Antibody Fv design against a Paenibacillus VbhA family antitoxin

The target is an antitoxin VbhA family protein from Paenibacillus: MMGNHFEEMEKKRLEQNRKKQQDKETDAVRAVNNAKASLEIDGMKVSEETEAIMLKYAKGELTEQQVLELIKPKPGKTD

The starting Fv, numbered sequentially along each chain, is: VH: EVQLLESGGGLEQPGGSLRLSCVVSGFTISSASMNWVRQAPGKGLEWVAIISRDGSKKYHADSVKGRFTISRDDSKNTLFLQMNNLRAEDTAVYYCTTTRLTEGQTAFTFWGQGTLVTVSS VL: DIVMTQSPLSLPVSPGEPASISCRSTQSLQIVIMNLLDWYLQKPGQSPQLLIYLASKRFSGVPDRFSGSGSGTYFTLKISRVEAEDFGVYYCVQTFNVQRTFGQGTKLEIK

This is the structural model for those sequences.
Amino acid sequence: MMGNHFEEMEKKRLEQNRKKQQDKETDAVRAVNNAKASLEIDGMKVSEETEAIMLKYAKGELTEQQVLELIKPKPGKTD
Amino acid sequence: EVQLLESGGGLEQPGGSLRLSCVVSGFTISSASMNWVRQAPGKGLEWVAIISRDGSKKYHADSVKGRFTISRDDSKNTLFLQMNNLRAEDTAVYYCTTTRLTEGQTAFTFWGQGTLVTVSS
Amino acid sequence: DIVMTQSPLSLPVSPGEPASISCRSTQSLQIVIMNLLDWYLQKPGQSPQLLIYLASKRFSGVPDRFSGSGSGTYFTLKISRVEAEDFGVYYCVQTFNVQRTFGQGTKLEIK
């Protein structure tokens, strides 16, 4: 009796967690698409590499410091 | 010196039409996105529409979508706003303004002096 | 649409006093390291003029008594010492979406 209730509660918890992650990823994609459109209409080019960085940041997979390292110009390009 | 000069405002009836023009000097509009922003008397600013540098993309505020159309003629260095099916709520001063790319800048850099549109019965 | 909310809506100050205006958005305006929020001043009878772009960068010719700060959903414009030419209505605007939206405005007025 108690075991059946526990199993049902855990099943509901797992489903709630899965939906929460899905919603977060959907929101991140929408935000990146909106920002990309806004930047591009003003003439900025948003590369596939830059878009991927934007998406990872919007998902919380990168910190600001990690982003700064990824977009940093290479040393010695301007001798 | 950059100057933006709006014209074509005036008094109109609900359901009527107006065409606004913005003639630009001192700056070649082919290098910039162009916008219309309006301000109802005693109220705040409201963005109306934007057109991309090459004219291929246009976006309009939901309040005017389907009724207003932004366009540009780069050979005349002129921006337009075709305003159809006018409503009392469209009564405002209409500004043309530019966004010019400057290292990630999307701000409204140059503004005209505005043209008044009045829509009343 | 992203809603921008300014506070206060009216700010009486005397010349020489500091002023602070806030702007809050219903979603983050931050993309990577940029915050896509600008500040404008509209003086009585004039068109708006750009003060601050990308949340914190002063536009050319804007005095250094103006400063912008904040990130994400909350932003502040400060004037260290208000001068007579600073009175008017201040607007924030987001450019995160193509559907640009302004705050309601903050009227900086003489006390």

All structures and binding effects described here are computed predictions, and none has been measured.

The first mutant is heavy I50A, which shortens a CDR-H2 side chain lying against target I41. The change is predicted to be harmful, and the starting design remains the baseline. The model cannot place the mutant with confidence. Alanine is probably too short to cover the hydrophobic target side chain.

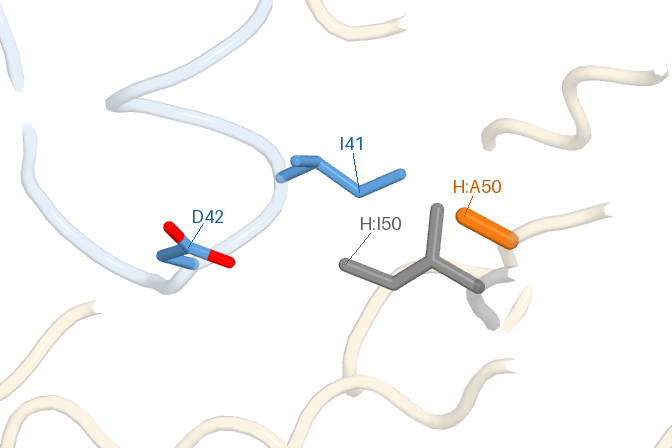
Heavy I50A near target I41 and D42, with the old side chain in gray, the new one in orange and target residues in blue. These views use one predicted model apiece and draw its polar contacts as dashes; the text goes by what most predictions agree on, which may be fewer bonds.

Light R100K replaces a CDR-L3 arginine that hydrogen bonds to target S38 and forms a salt bridge with target D42. Predicted binding is essentially unchanged, so the baseline stays. The lysine holds no lasting contact with the target, while light N97 gains a hydrogen bond to target N34. The arginine's specific bonds seem dispensable, at least when the positive charge is kept.

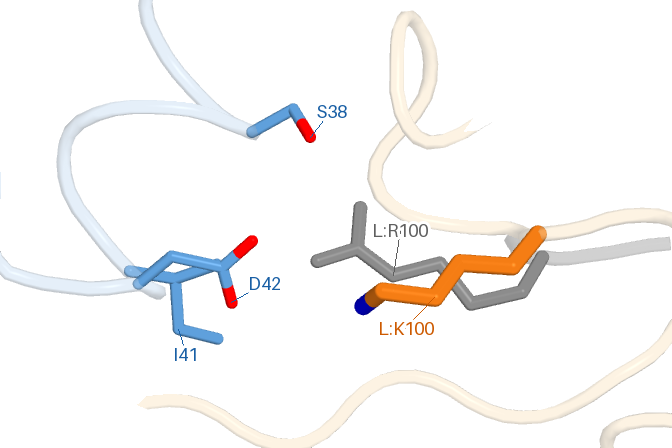
Light R100K beside target S38, I41 and D42.

Heavy T106V + light R100Q alters two neighbors of target D42: the CDR-H3 threonine rests against it, and the arginine pairs with its charge. This mutant ranks worse and is dropped. No reliable pose emerges. Removing both a hydroxyl and a positive charge may leave the aspartate poorly accommodated, but the two effects cannot be separated.

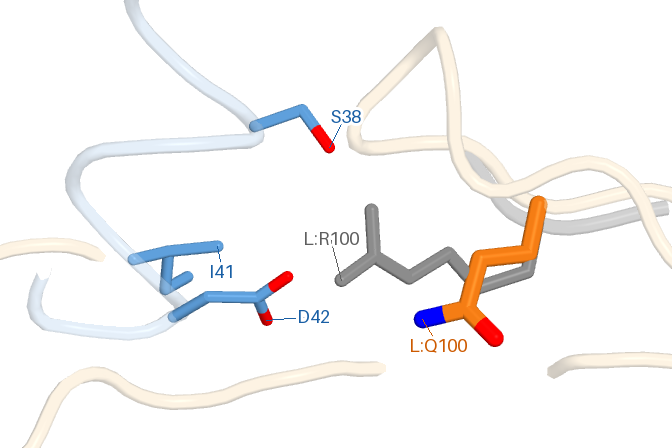
Light R100Q with target S38, I41 and D42.

In heavy A32V + light V32I, the CDR-H1 alanine has no stable target contact, and the CDR-L1 valine sits against target M54 and V67. The pair is predicted to be harmless, with no gain to carry forward. Heavy V32 stays off the target, light I32 touches the same residues as the valine, and heavy L101 loses contact with target G43. The extra methyl group on the light chain apparently fits without adding useful packing.

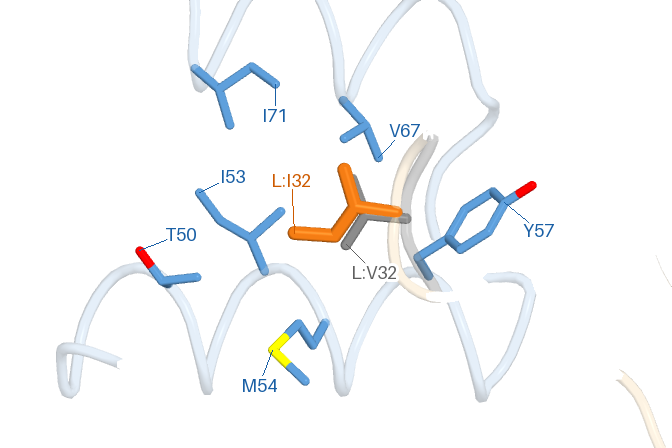
Light V32I among target I53, M54, Y57 and V67.

Heavy L101G removes a CDR-H3 side chain that leans on target G43. The mutant ranks about level with the baseline, which is retained. The glycine only grazes target D42. Since the whole side chain can go at no evident cost, the leucine probably contributes little.

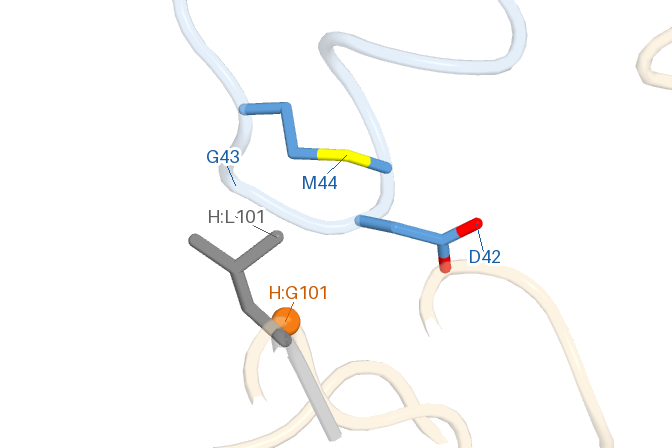
Heavy L101G next to target D42, G43 and M44.

Light I33V + light F96Y changes a CDR-L1 isoleucine touching target L68 and I71, and a CDR-L3 phenylalanine lying over target A31 and A35. By the model, this mutant is less likely to bind, and it is set aside. Its placement on the target is uncertain. Valine may fall short of the hydrophobic partners, or the tyrosine hydroxyl may sit badly against the alanines.

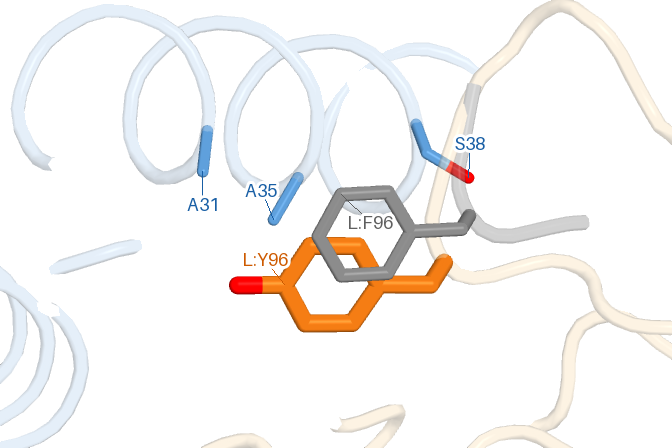
Light F96Y facing target A31, A35 and S38.

Light V32G + light N97Y removes the valine that meets target M54 and V67, and enlarges a CDR-L3 asparagine resting on target N34. Predicted binding is about the same, and neither change is kept.

The contacts nevertheless shift. The tyrosine spreads over target A31, N34 and A35, the light V98 backbone and light Q99 hydrogen bond to target N34, and heavy Y59 reaches target A37. The glycine only brushes target L68 and I71, light I31 leaves target A35 and M54, and heavy L101 leaves target G43. Gains around CDR-L3 may offset losses in CDR-L1.

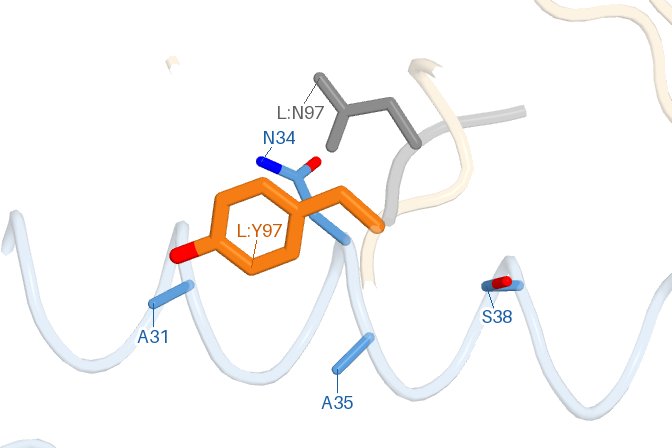
Light N97Y alongside target A31, N34, A35 and S38.

Heavy I50Y + light T95I replaces the isoleucine against target I41 and a CDR-L3 threonine whose backbone hydrogen bonds to target S38. The pair is predicted to destabilize the complex severely and is discarded. The model finds no dependable arrangement. Tyrosine may crowd target I41, while isoleucine could disturb the loop that presents the backbone bond, and either could be responsible.

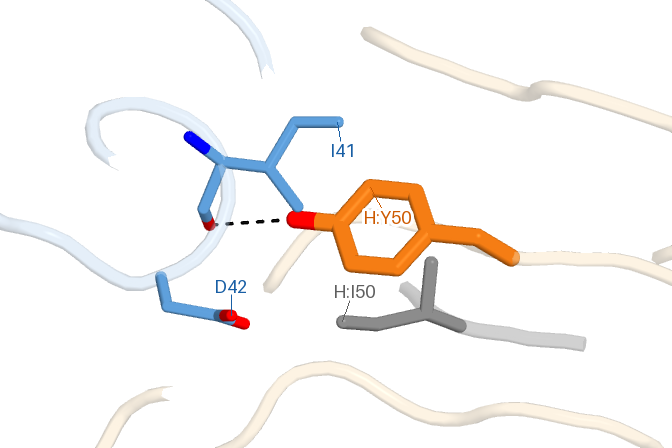
Heavy I50Y near target I41 and D42.

Light V98P changes a CDR-L3 valine that contacts target A37 and S38. It is predicted to be helpful and becomes the new baseline. Proline keeps those contacts and also reaches target N34, to which light N97 now hydrogen bonds, although heavy L101 slips off target G43. The ring restricts the backbone and plausibly holds the loop in a shape that suits this stretch of target helix.

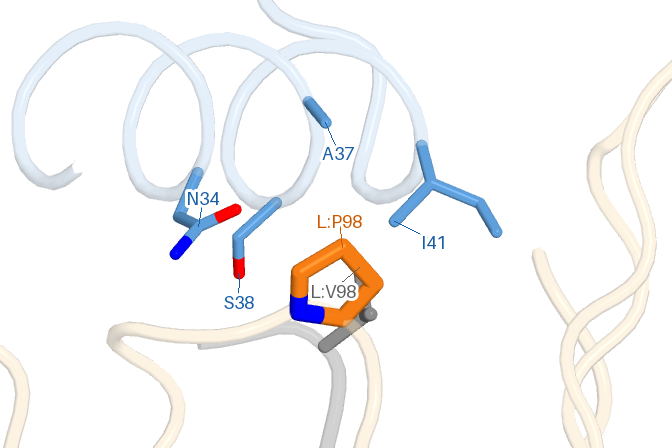
Light V98P against target N34, A37, S38 and I41.

Heavy S33Y enlarges a CDR-H1 serine that, in the new baseline, only lightly touches target I41 and D42. Predicted binding is reduced, so the serine stays. The tyrosine does pack against target I41, but heavy S52 and Y59 lose their contacts with that residue, and light P98 loses target S38. Light L36 picks up target A35, and the light F96 backbone bonds to target S38. The bulky ring appears to displace its neighbors, and the new contacts seem not to compensate.

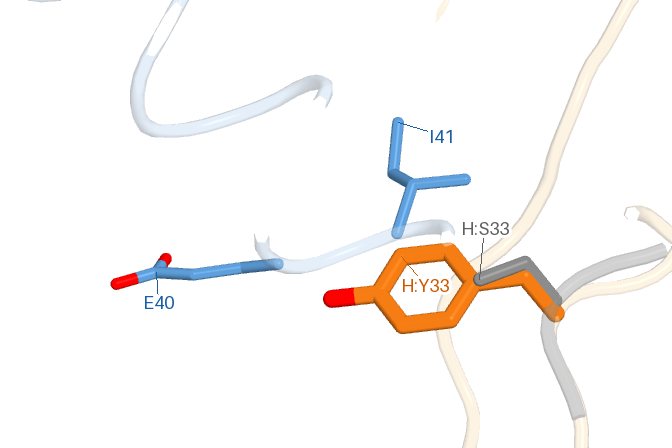
Heavy S33Y near target E40 and I41, with the old binder laid onto the new pose.

Heavy S52A + light P98K takes the hydroxyl from a CDR-H2 serine touching target I41 and replaces the proline against target N34, A37 and S38. The mutant ranks far worse and is not pursued. It has no trustworthy pose. A flexible, charged lysine could undo the fit of the proline, though the serine change may also contribute.

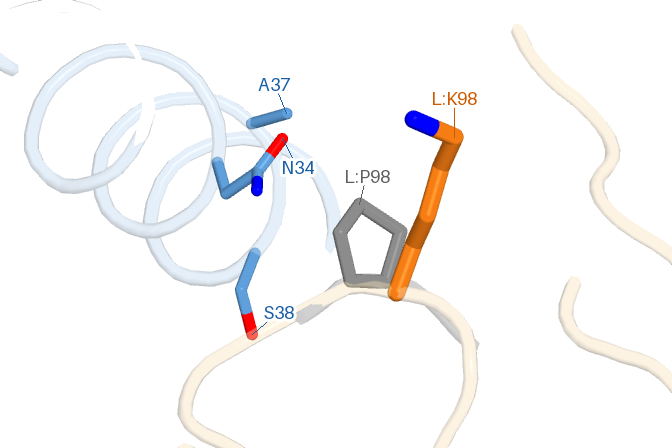
Light P98K beside target N34, A37 and S38.

Heavy S52R + light N97D puts charges in place of the serine next to target I41 and the asparagine hydrogen bonded to target N34. The model considers this mutant much less likely to bind, and the baseline holds. No pose is well supported. Arginine may be too large for the space by target I41, and aspartate lacks the amide hydrogen bond donor, but neither is tested alone.

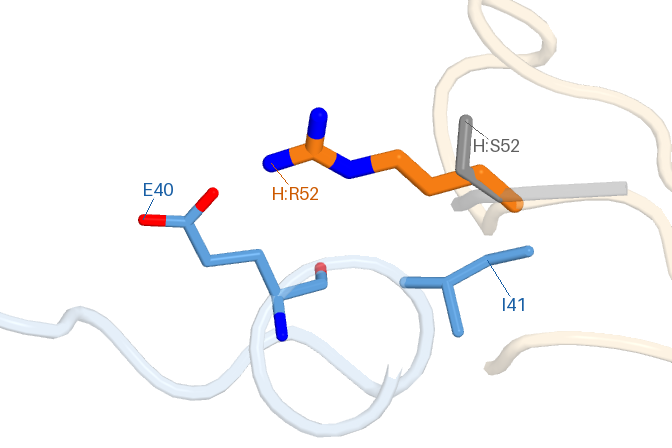
Heavy S52R near target E40 and I41.

Light N97V + light R100T changes the asparagine bonded to target N34 and the arginine bonded to target S38 and D42. Predicted binding is sharply reduced, and both changes are dropped. The model cannot settle on a complex. Earlier mutants tolerate tyrosine at light 97 and lysine at light 100, so the lost bonds alone are an incomplete explanation. The missing charge, or two beta-branched residues in one loop, may matter more.

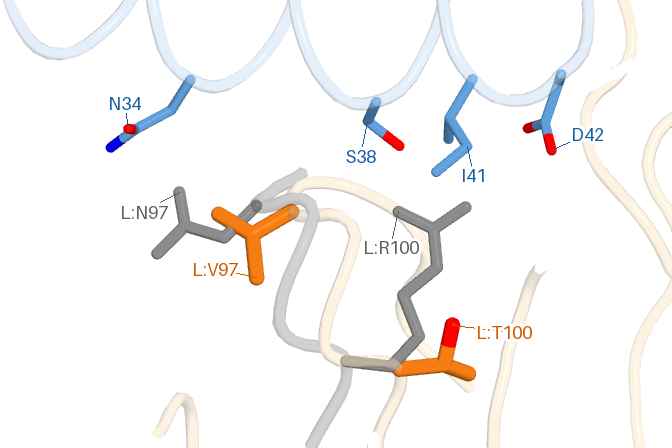
Light N97V + light R100T with target N34, S38, I41 and D42.

Heavy I50V + light R100K trims the isoleucine on target I41 and again swaps the arginine that bonds to target S38 and D42. The combination is predicted to be harmless but does not replace the baseline. Valine still reaches target I41, and lysine again makes no persistent contact. Set beside I50A, this suggests that a branched aliphatic side chain is enough at heavy 50.

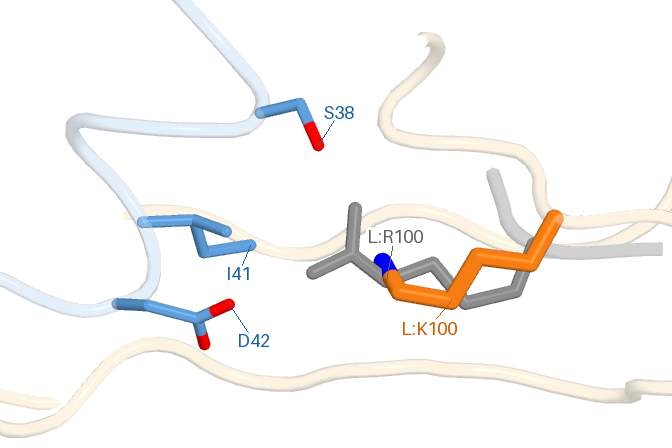
Light R100K next to target S38, I41 and D42.

Heavy L101R replaces the CDR-H3 leucine, which by now has no steady contact with the target. The change is predicted to stabilize the complex and joins light V98P in the baseline. The arginine forms a salt bridge with target D42, packs against target D42 and M44, and makes a backbone-to-backbone hydrogen bond with the aspartate. Its length and charge likely put an idle position to use at the acidic end of the target helix.

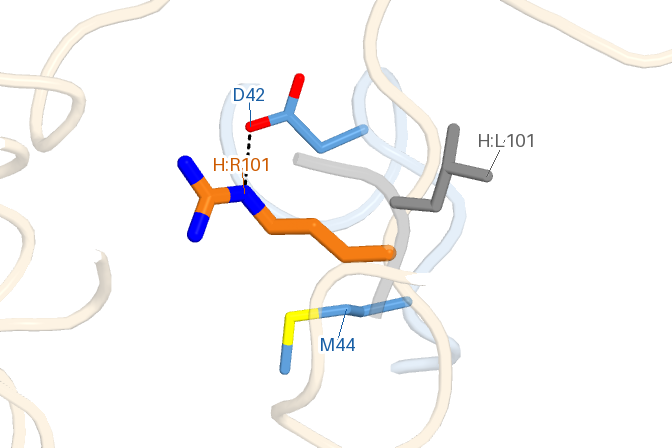
Heavy L101R with target D42 and M44.

Heavy S52K + light L36Y enlarges the serine touching target I41 and a CDR-L1 leucine touching target L39. The pair is predicted to be very harmful and is left out. There is no credible pose to inspect, though crowding at either hydrophobic contact is plausible. Every mutant that changes heavy S52 ranks far worse, yet each carries a second change, so the serine's importance remains unproven.

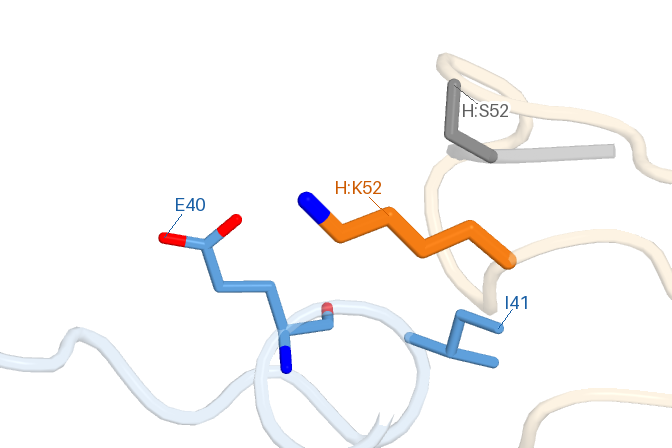
Heavy S52K beside target E40 and I41.

Light I31N substitutes a polar amide for a CDR-L1 isoleucine that packs against target A35 and M54. This single change ranks far worse, and the isoleucine is kept. The mutant cannot be positioned reliably. The likely cause is that asparagine is costly to bury against nonpolar side chains that offer it no good hydrogen bond partner.

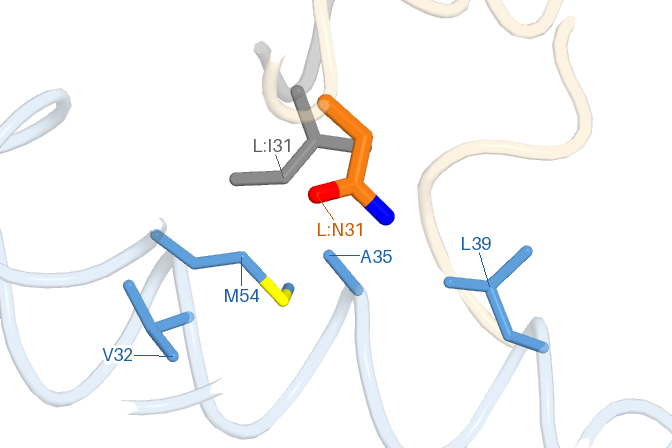
Light I31N among target V32, A35, L39 and M54.

Heavy T106P + light V32T changes the CDR-H3 threonine, now without a stable target contact, and the valine against target M54 and V67. Predicted binding is improved, and both changes enter the baseline.

Light T32 keeps the valine's contacts and adds target I53 and Y57, while light Q30 gains a hydrogen bond to target E64. Heavy P106 stays clear of the target. Heavy R101 retains its salt bridge but loses its backbone bond and its contact with target M44, and light I33 loses target I71. Threonine may suit the partly polar edge of this patch, and proline may stiffen CDR-H3, but neither can be credited alone.

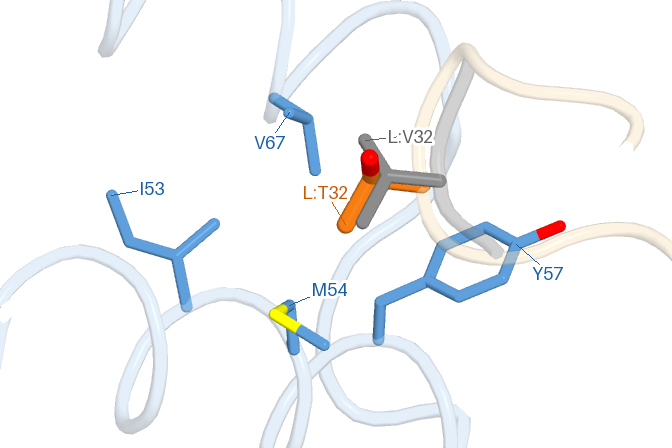
Light V32T against target I53, M54, Y57 and V67.

The best design overall carries heavy L101R + heavy T106P + light V32T + light V98P. It ranks far better than the start, and its predicted interface is moderately confident. Its sequence is: VH: EVQLLESGGGLEQPGGSLRLSCVVSGFTISSASMNWVRQAPGKGLEWVAIISRDGSKKYHADSVKGRFTISRDDSKNTLFLQMNNLRAEDTAVYYCTTTRRTEGQPAFTFWGQGTLVTVSS VL: DIVMTQSPLSLPVSPGEPASISCRSTQSLQITIMNLLDWYLQKPGQSPQLLIYLASKRFSGVPDRFSGSGSGTYFTLKISRVEAEDFGVYYCVQTFNPQRTFGQGTKLEIK

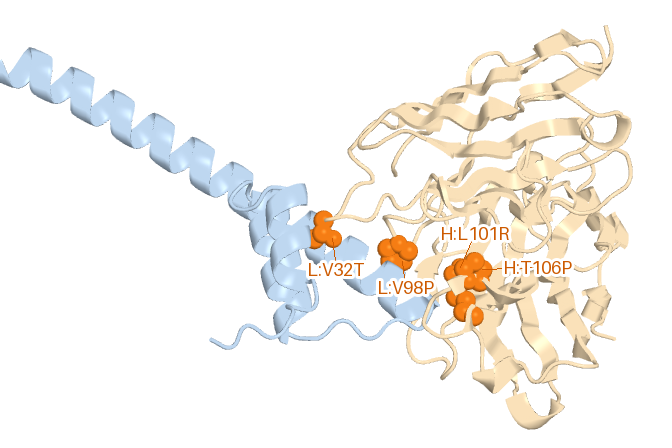
The whole final complex, with the target in pale blue, the binder in pale orange and the side chains that differ from the start as orange spheres.

The predictions favor a binder that closely surrounds target I41, here with heavy S33, I50, S52 and Y59. Heavy 50 does best with isoleucine or valine, heavy 33 prefers serine to tyrosine, and serine is the cautious choice at heavy 52. Target D42 favors positive charge nearby, from arginine at heavy 101 and arginine or lysine at light 100.

Along the target helix from A31 to S38, the model favors proline at light 98, accompanied by light F96 over the alanines and hydrogen bonds from light N97 and the light T95 backbone. The hydrophobic surface formed by target A35, L39, M54, V67 and L68 is matched by light I31, I33, M34 and L36, with the clearest evidence for I31. Light 32 is more permissive, and threonine there does well together with proline at heavy 106. The predictions argue against a polar residue at light 31, against too little or too much bulk around target I41, and, less certainly, against removing the charge at light 100.